Side-chain replacements in an antibody Fv against an Xre/MbcA/ParS-like antitoxin

The target is an antitoxin Xre/MbcA/ParS-like toxin-binding domain-containing protein from Gammaproteobacteria.

Target sequence: MVRDDARQRLLDAATGYFGSRKMAEEWINSPHMGLEGMTPQEMLNSGPSVEQIMDLVHQLEQGDAP

Starting Fv, numbered sequentially along each chain: VH: QVQLQQSGTELVMPGASVKMSCKASGYTFKRSSMHWVKQRPGQGLEWIGSIRPSTGTASHNEKFKGKATLTVDESSSTAYMQLSSLTSEDSAVYFCSRTTGFISGLNYWGQGTSVTVSS VL: DIVLTQSPAILSVSPGERVSFSCRASQNIYIPLHWYQQRTNESPRLIIKYAEVLLSGIPSRFSGSGSGTDFTLSINSVESEDIADYYCQQSARFPLTFGGGTKLELK

In silico complex, binder last:
Amino acid sequence: MVRDDARQRLLDAATGYFGSRKMAEEWINSPHMGLEGMTPQEMLNSGPSVEQIMDLVHQLEQGDAP
Amino acid sequence: QVQLQQSGTELVMPGASVKMSCKASGYTFKRSSMHWVKQRPGQGLEWIGSIRPSTGTASHNEKFKGKATLTVDESSSTAYMQLSSLTSEDSAVYFCSRTTGFISGLNYWGQGTSVTVSS
Amino acid sequence: DIVLTQSPAILSVSPGERVSFSCRASQNIYIPLHWYQQRTNESPRLIIKYAEVLLSGIPSRFSGSGSGTDFTLSINSVESEDIADYYCQQSARFPLTFGGGTKLELK
């Protein structure tokens, strides 16, 4: 129950942002400076709060909006 | 619309300091980090560092620690960069830039501030 | 630091030709690789994010590809307005780094 839903929500949001599931899968395993060099998958594995996960989901859903 | 308005051209003496500004409008200033980028004449782009307005926390390229000091004034939605101990190597155009969220590249850029260090 | 090596330094092409810009990373950076266009006396402009995603308002003749260490920006039919310097930039690790740039000019 803990984090399986979180991964799926990130992938769904990233698929919308990137326009493909392939890119979303690549993104979730890519280092990111906004996560201090961790990947989104590593962040998920670290036991993040629901708020941290949903912040990232919302950023992906907002896309490039100001 | 998002705008980043930078302060004007600086002509300065070696050994002096200069402080330039980047005034932001059209978005919530404290929600995006402000980045600074150097471009020497006829040269490429070099990242100096960034500052998070909500915390005042800066990250620097190691090359620019001690050279560049990054600050923000949240009440005026303005970011500042001070360059110290100026040499001819510091003659460049300096850009401020921000992301749209932390997952995008540098999507908005100021017009640049030209700094010329003369003897 | 991650070094981004762009090649060639200068591309000279005729209008309507296809052109490709190369960017190689010194280590695997996966997909946080971005492309910028900078016309003479202008600020840089983000045109491609995450190797492949075209920014809103950028003409569809621009495209990007790659992941890992080898990345390509392409223009499938060069127009005079495309005359600029092109830079790649990675955001996988601090410090952020740019490639040395490729100058596009028309014959």

Nothing here has been measured: the structures and the effects on binding all come from computational prediction.

The first trial is H:F102R in CDR-H3 (H: and L: mark the heavy and light chains, and target residues have no prefix). It is predicted to impair binding severely. H:Phe102 lies against His32, Gly34, Leu35, Leu56 and Gln59, and its backbone hydrogen-bonds to Gln59. With arginine, the Fv cannot be placed reliably, so there are no new contacts to inspect. A long, positively charged side chain may be hard to accommodate beside those leucines. The starting design stays.

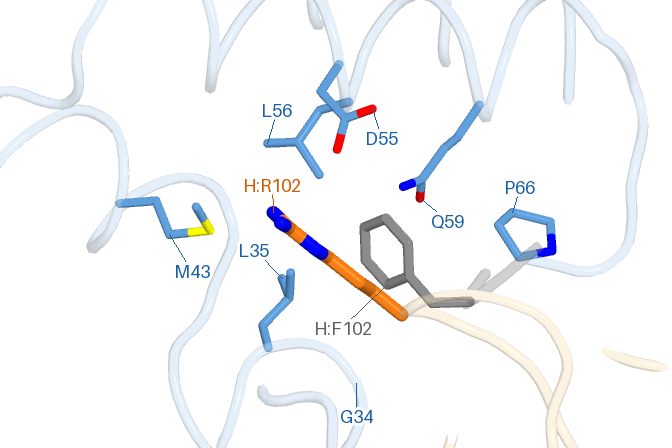
H:F102R near target Gly34, Leu35, Asp55, Leu56 and Gln59, with the old side chain gray, the new one orange and target residues blue. The close-ups each come from a single predicted structure, whose polar contacts are dashed; the text counts only contacts that most of the models share.

Trial 2, L:S91Y in CDR-L3, leaves predicted binding about the same. Tyrosine keeps the serine's packing and backbone hydrogen bond with Met33 and also reaches His32. Meanwhile, H:Phe102 loses His32, H:Ile103 trades packing on Tyr17 for a backbone hydrogen bond to His32, and H:Ser104 loses its hydrogen bond to Asp64. Gains and losses seem to cancel, and serine is retained.

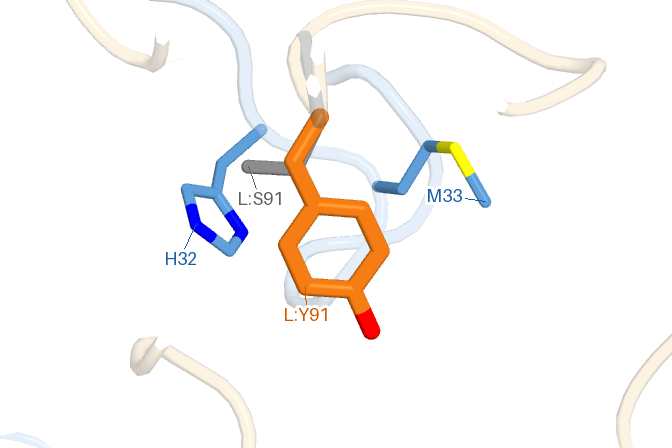
L:S91Y with target His32 and Met33.

In trial 3, H:F102T in CDR-H3 makes no appreciable difference to predicted binding. The smaller threonine gives up His32, Leu35 and Leu56, and L:Tyr50 loses its hydrogen bond to His32. However, threonine still meets Gly34 and Gln59, keeps the backbone bond to Gln59 and adds a side-chain hydrogen bond to it. That polar contact may make up for the missing ring. The replacement is not kept.

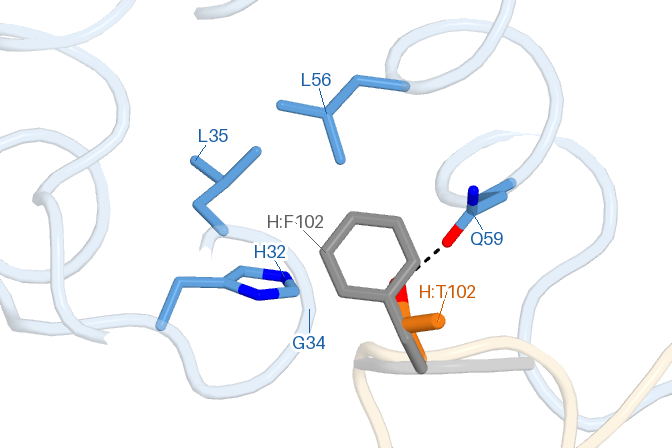
H:F102T with target His32, Gly34, Leu35, Leu56 and Gln59.

Trial 4 makes the neighboring replacement H:G101D, and predicted binding holds steady. Glycine only grazes Gln59, and aspartate does little more, brushing Gly34 and Gln59 while H:Thr100 stops packing against Asp64. The carboxylate appears to be tolerated without finding a partner, and glycine stays.

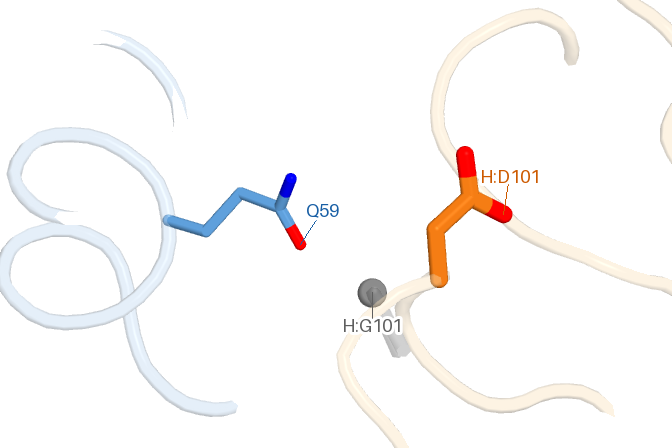
H:G101D beside target Gln59.

Trial 5, L:I31D in CDR-L1, is predicted to impair binding greatly and is discarded. L:Ile31 rests against Glu26 and Trp27 on a target helix, whereas the aspartate variant yields no trustworthy complex. A plausible reading is that it removes a nonpolar partner for the tryptophan and brings a negative charge up to the glutamate.

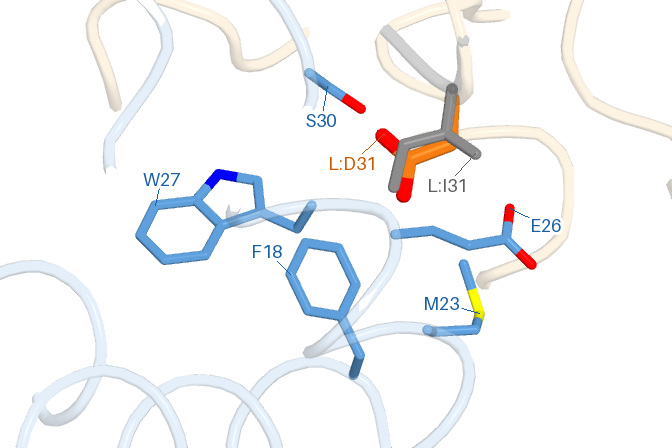
L:I31D laid onto the earlier design's pose, with target Phe18, Met23, Glu26, Trp27 and Ser30.

With L:F94W in CDR-L3, trial 6 shows essentially no change in predicted binding. Either aromatic side chain sits against Met33, and the larger indole reaches no further target residue, so the extra surface apparently adds little. The hydrogen bond from H:Ser104 to Asp64 also disappears. Phenylalanine is retained.

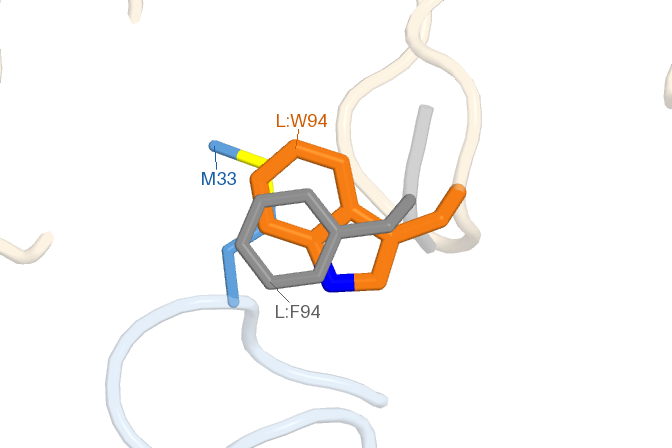
L:F94W beside target Met33.

Trial 7 introduces L:L55N in CDR-L2, which is predicted to impair binding. Both leucine and asparagine make only glancing contact with Asp64, and the differences lie elsewhere. L:Tyr30 comes away from Ser30 and Pro31, and L:Lys49 no longer packs against Tyr17, although H:Ile103 gains a backbone hydrogen bond to His32 and L:Phe94 reaches Glu36. The nonpolar leucine may help set how the light chain sits on the target. It stays.

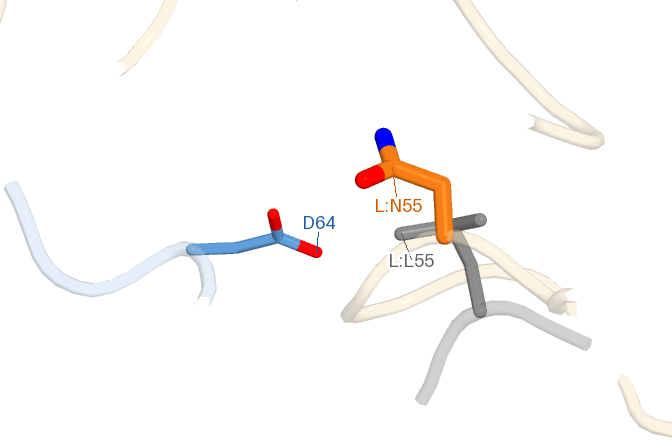
L:L55N beside target Asp64.

In trial 8, L:L96K in CDR-L3 is predicted to impair binding and is dropped. Lysine touches Met33 as leucine does, but H:Phe102 loses His32 and H:Ser104 loses its bond to Asp64. The likely cost is partly burying a charge beside methionine, which offers little to replace the water around an ammonium group.

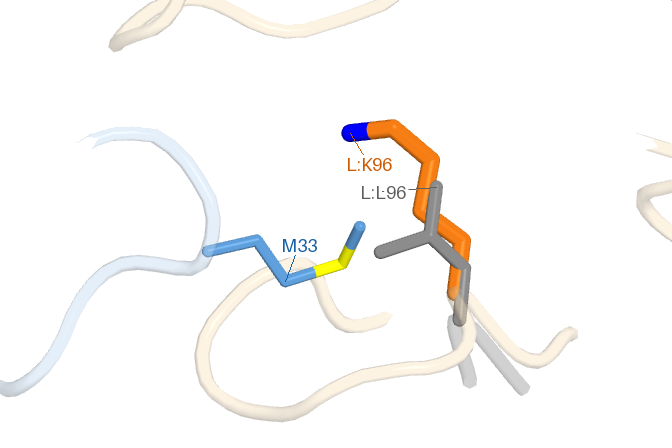
L:L96K beside target Met33.

Trial 9, H:S33T in CDR-H1, is predicted to improve binding. Neither serine nor threonine makes a lasting contact with the target, and the only contact change is the loss of the bond between H:Ser104 and Asp64, so the contacts do not explain the gain. A beta-branched side chain might steady the nearby loops, but that is conjecture. This variant becomes the best design so far.

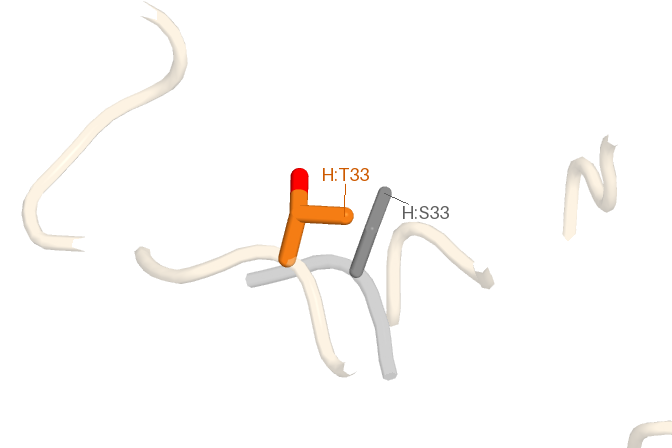
H:S33T, with no target residue close enough to draw.

Trial 10 adds L:R93S in CDR-L3 to that design and is predicted to impair binding. Arginine and serine each merely skim Met33. On the other chain, H:Tyr27 loses its packing against Pro66, but the contacts show no clear route from the replacement to that loss. Arginine is retained.

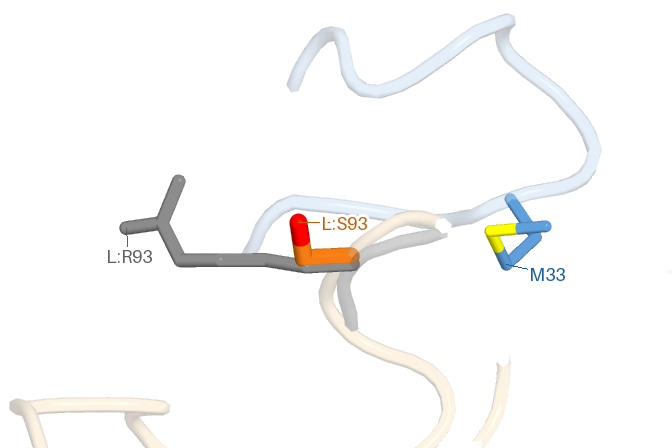
L:R93S beside target Met33.

Trial 11 repeats L:S91Y, now alongside H:Thr33, and predicted binding is about level with the best design so far. Here serine offers just its backbone hydrogen bond with Met33, which tyrosine keeps while packing against His32 and Met33. H:Thr100 also gains a hydrogen bond to the Asp64 backbone, the H:Ile103 backbone bonds to His32, and L:Ala92 meets Pro31. Added contacts evidently need not mean tighter predicted binding, and serine stays.

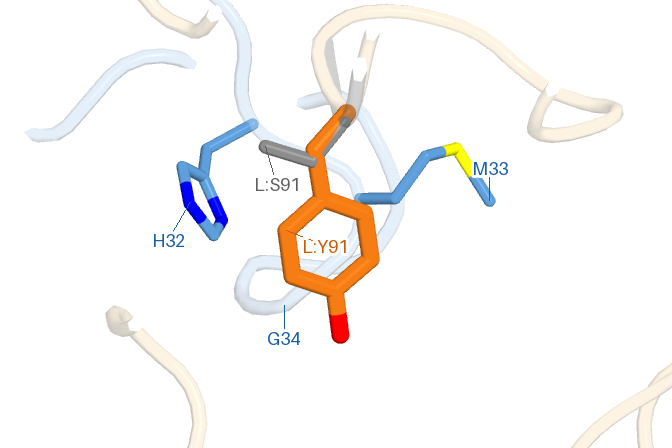
L:S91Y with target His32, Met33 and Gly34.

For trial 12 the replacement is H:S104M in CDR-H3, with a neutral predicted effect. Serine lies at the fringe of Tyr17 and Asp64, while the longer methionine reaches Met33. At the same time, framework residue H:Trp47 loses Met33, H:Phe102 loses Leu35 and H:Ile103 loses Leu60. This looks like hydrophobic packing moved from one place to another, and it is not carried forward.

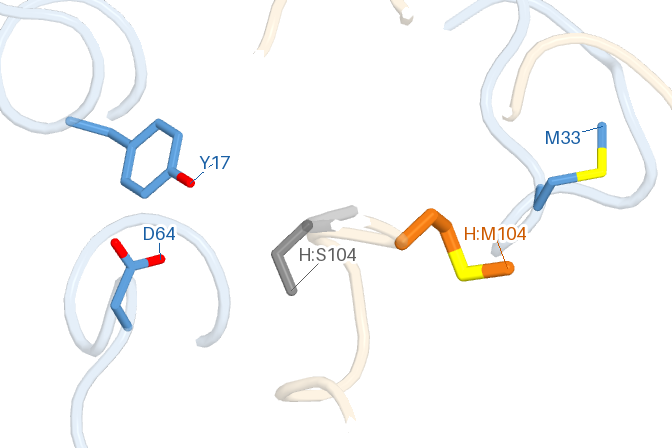
H:S104M with target Tyr17, Met33 and Asp64.

Trial 13, H:F102E in CDR-H3, leaves predicted binding much as it is. Glutamate keeps Gly34 and the backbone hydrogen bond to Gln59 but lets go of Leu35 and Leu56. Nearby, L:Ser91 exchanges its backbone bond with Met33 for packing, L:Ala92 gains Pro31, H:Trp47 loses Met33 and L:Tyr50 stops packing against His32. Since threonine and glutamate are both tolerated, arginine's problem is probably its positive charge or its length, more than the absence of a ring. Phenylalanine remains.

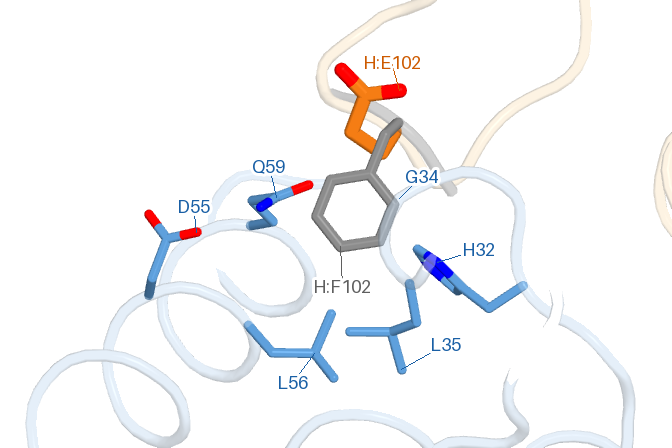
H:F102E with target His32, Gly34, Leu35, Asp55, Leu56 and Gln59.

In trial 14, L:I29V in CDR-L1 is predicted to improve binding. Neither residue engages the target consistently, and the contact gained is in another loop, where L:Leu55 settles against Asp64. Shortening the side chain by a carbon may let the light chain seat differently, though the contacts do not establish a cause. L:Val29 joins H:Thr33 in the best design so far.

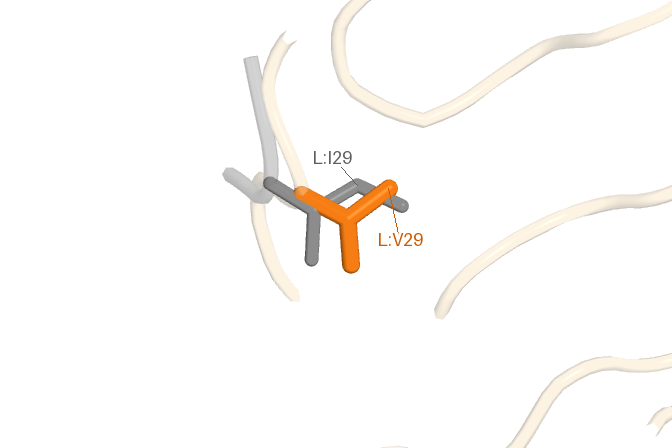
L:I29V, with no target residue near enough to be shown.

Trial 15 makes L:I31H in the same loop and is predicted to impair binding sharply. Isoleucine lies against Glu26 and Trp27, while histidine leaves the placement of the Fv uncertain. Histidine is not acidic, so charge repulsion cannot account for both results at this position. The simpler inference is that this patch needs the shape and nonpolar surface of isoleucine, which is kept.

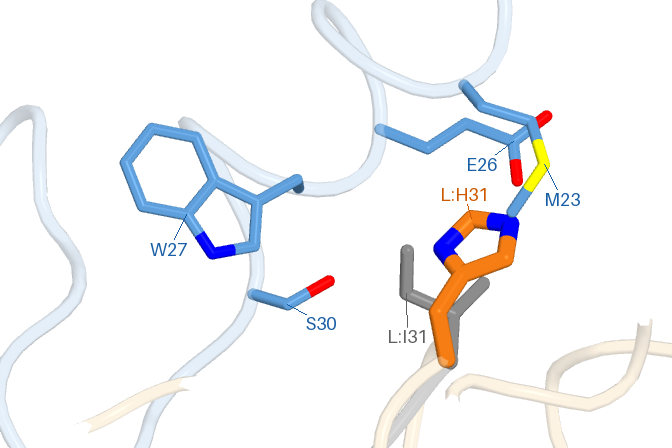
L:I31H laid onto the earlier design's pose, with target Met23, Glu26, Trp27 and Ser30.

Trial 16, L:L96A in CDR-L3, is predicted to improve binding. Despite being smaller than leucine, alanine still contacts Met33. L:Ser91 now packs against Met33 too, L:Ala92 forms a backbone-to-backbone hydrogen bond with it, and L:Tyr50 hydrogen-bonds to His32. Removing bulk may let the target loop sit closer to CDR-L3, which would also fit the poor result with the long, charged lysine. The replacement is carried forward.

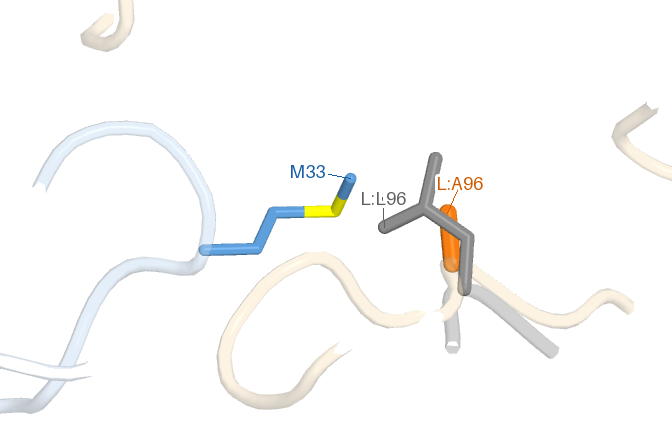
L:L96A beside target Met33.

In trial 17 the replacement is H:F102Y in CDR-H3, and binding is predicted to improve. In the best design so far, phenylalanine touches Trp27, His32, Gly34, Leu35 and Leu56. Tyrosine lies against Gly34, Leu35 and Gln59, preserves the backbone bond to Gln59 and adds a hydrogen bond to Asp55. Around it, H:Thr100 gains packing against Gln59 and Gln62, as does H:Asn107 against Asp64, while H:Ile103 loses a backbone bond to Tyr17. The likely advantage is a ring that still covers Leu35 while holding a hydroxyl out to Asp55, a combination seen with no other residue tried here. Tyrosine is adopted.

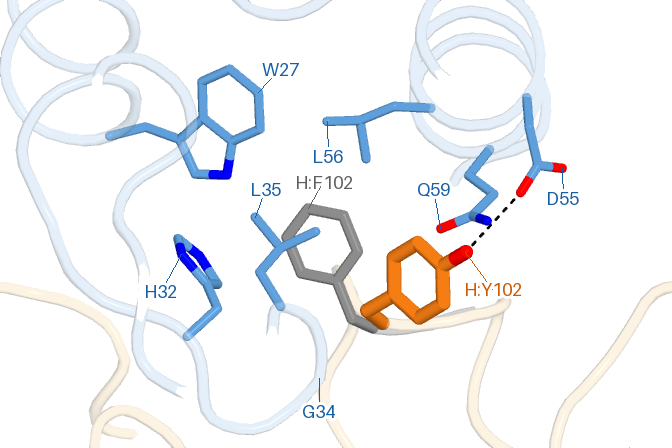
H:F102Y with target Trp27, His32, Gly34, Leu35, Asp55, Leu56 and Gln59.

Trial 18, H:T100L in CDR-H3, is predicted to impair binding. Threonine fits against Gln59 and Gln62 and hydrogen-bonds to the Gly63 backbone. Leucine has no hydroxyl and only brushes those residues and Ala65. H:Arg98 also loses its bond to the Ala65 backbone, and packing is lost between H:Asn107 and Asp64 and between L:Ser91 and Met33. A new hydrogen bond from L:Lys49 to Tyr17 and contact between L:Val53 and Phe18 apparently do not compensate. This polar stretch seems to suit a small hydrogen-bonding side chain, and threonine stays.

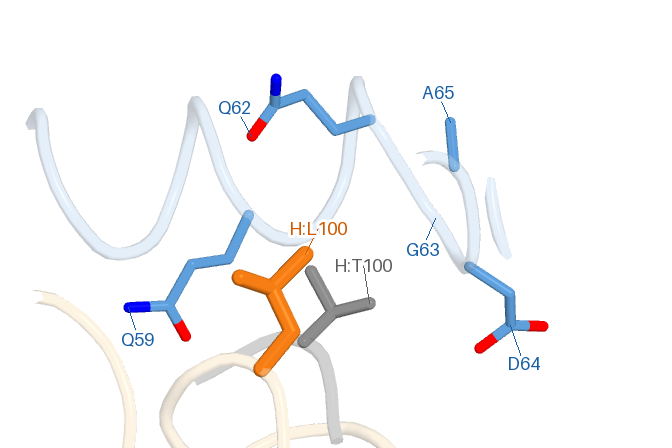
H:T100L with target Gln59, Gln62, Gly63, Asp64 and Ala65.

The best design overall comes from trial 17. It carries H:S33T, H:F102Y, L:I29V and L:L96A, which together are predicted to improve binding greatly over the start, and its interface is modelled with confidence.

Final sequence: VH: QVQLQQSGTELVMPGASVKMSCKASGYTFKRSTMHWVKQRPGQGLEWIGSIRPSTGTASHNEKFKGKATLTVDESSSTAYMQLSSLTSEDSAVYFCSRTTGYISGLNYWGQGTSVTVSS VL: DIVLTQSPAILSVSPGERVSFSCRASQNVYIPLHWYQQRTNESPRLIIKYAEVLLSGIPSRFSGSGSGTDFTLSINSVESEDIADYYCQQSARFPATFGGGTKLELK

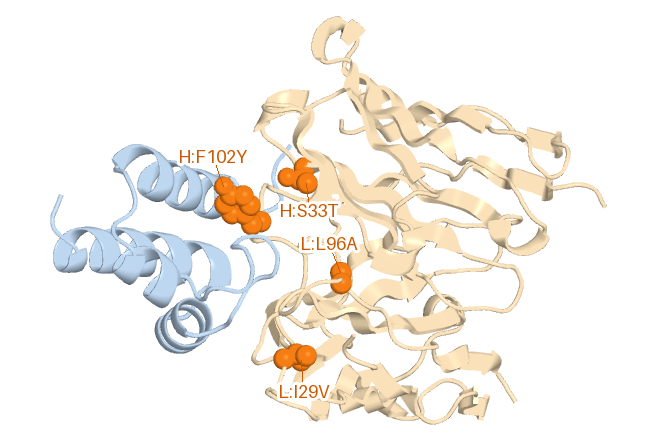
The whole final complex, with the target pale blue, the binder pale orange and the side chains that differ from the start as orange spheres.

For this target, the predictions favor nonpolar and aromatic side chains against the helical surface formed by Tyr17, Phe18, Glu26 and Trp27. L:Ile31 and L:Tyr50 cover it, with H:Ile103 bridging Tyr17 and Leu60. They also favor a roomy, uncharged pocket for Met33, lined by H:Trp47, an aromatic residue at L:94 and a small one at L:96, with backbone hydrogen bonds from L:Ser91 and L:Ala92.

From Asp55 to the end of the target, the modelled preference is for packing combined with hydrogen bonds: tyrosine at H:102 for Leu35, Asp55 and Gln59, and threonine at H:100 for the Gly63 backbone, while L:Lys49 forms a salt bridge with Asp64. Away from direct contact, H:Thr33 and L:Val29 are favored for reasons that remain unclear.

The predictions argue most strongly against aspartate or histidine at L:31 and arginine at H:102. They also disfavor lysine at L:96, leucine at H:100, asparagine at L:55 and serine at L:93, the last two showing that a residue with only a marginal contact can still matter.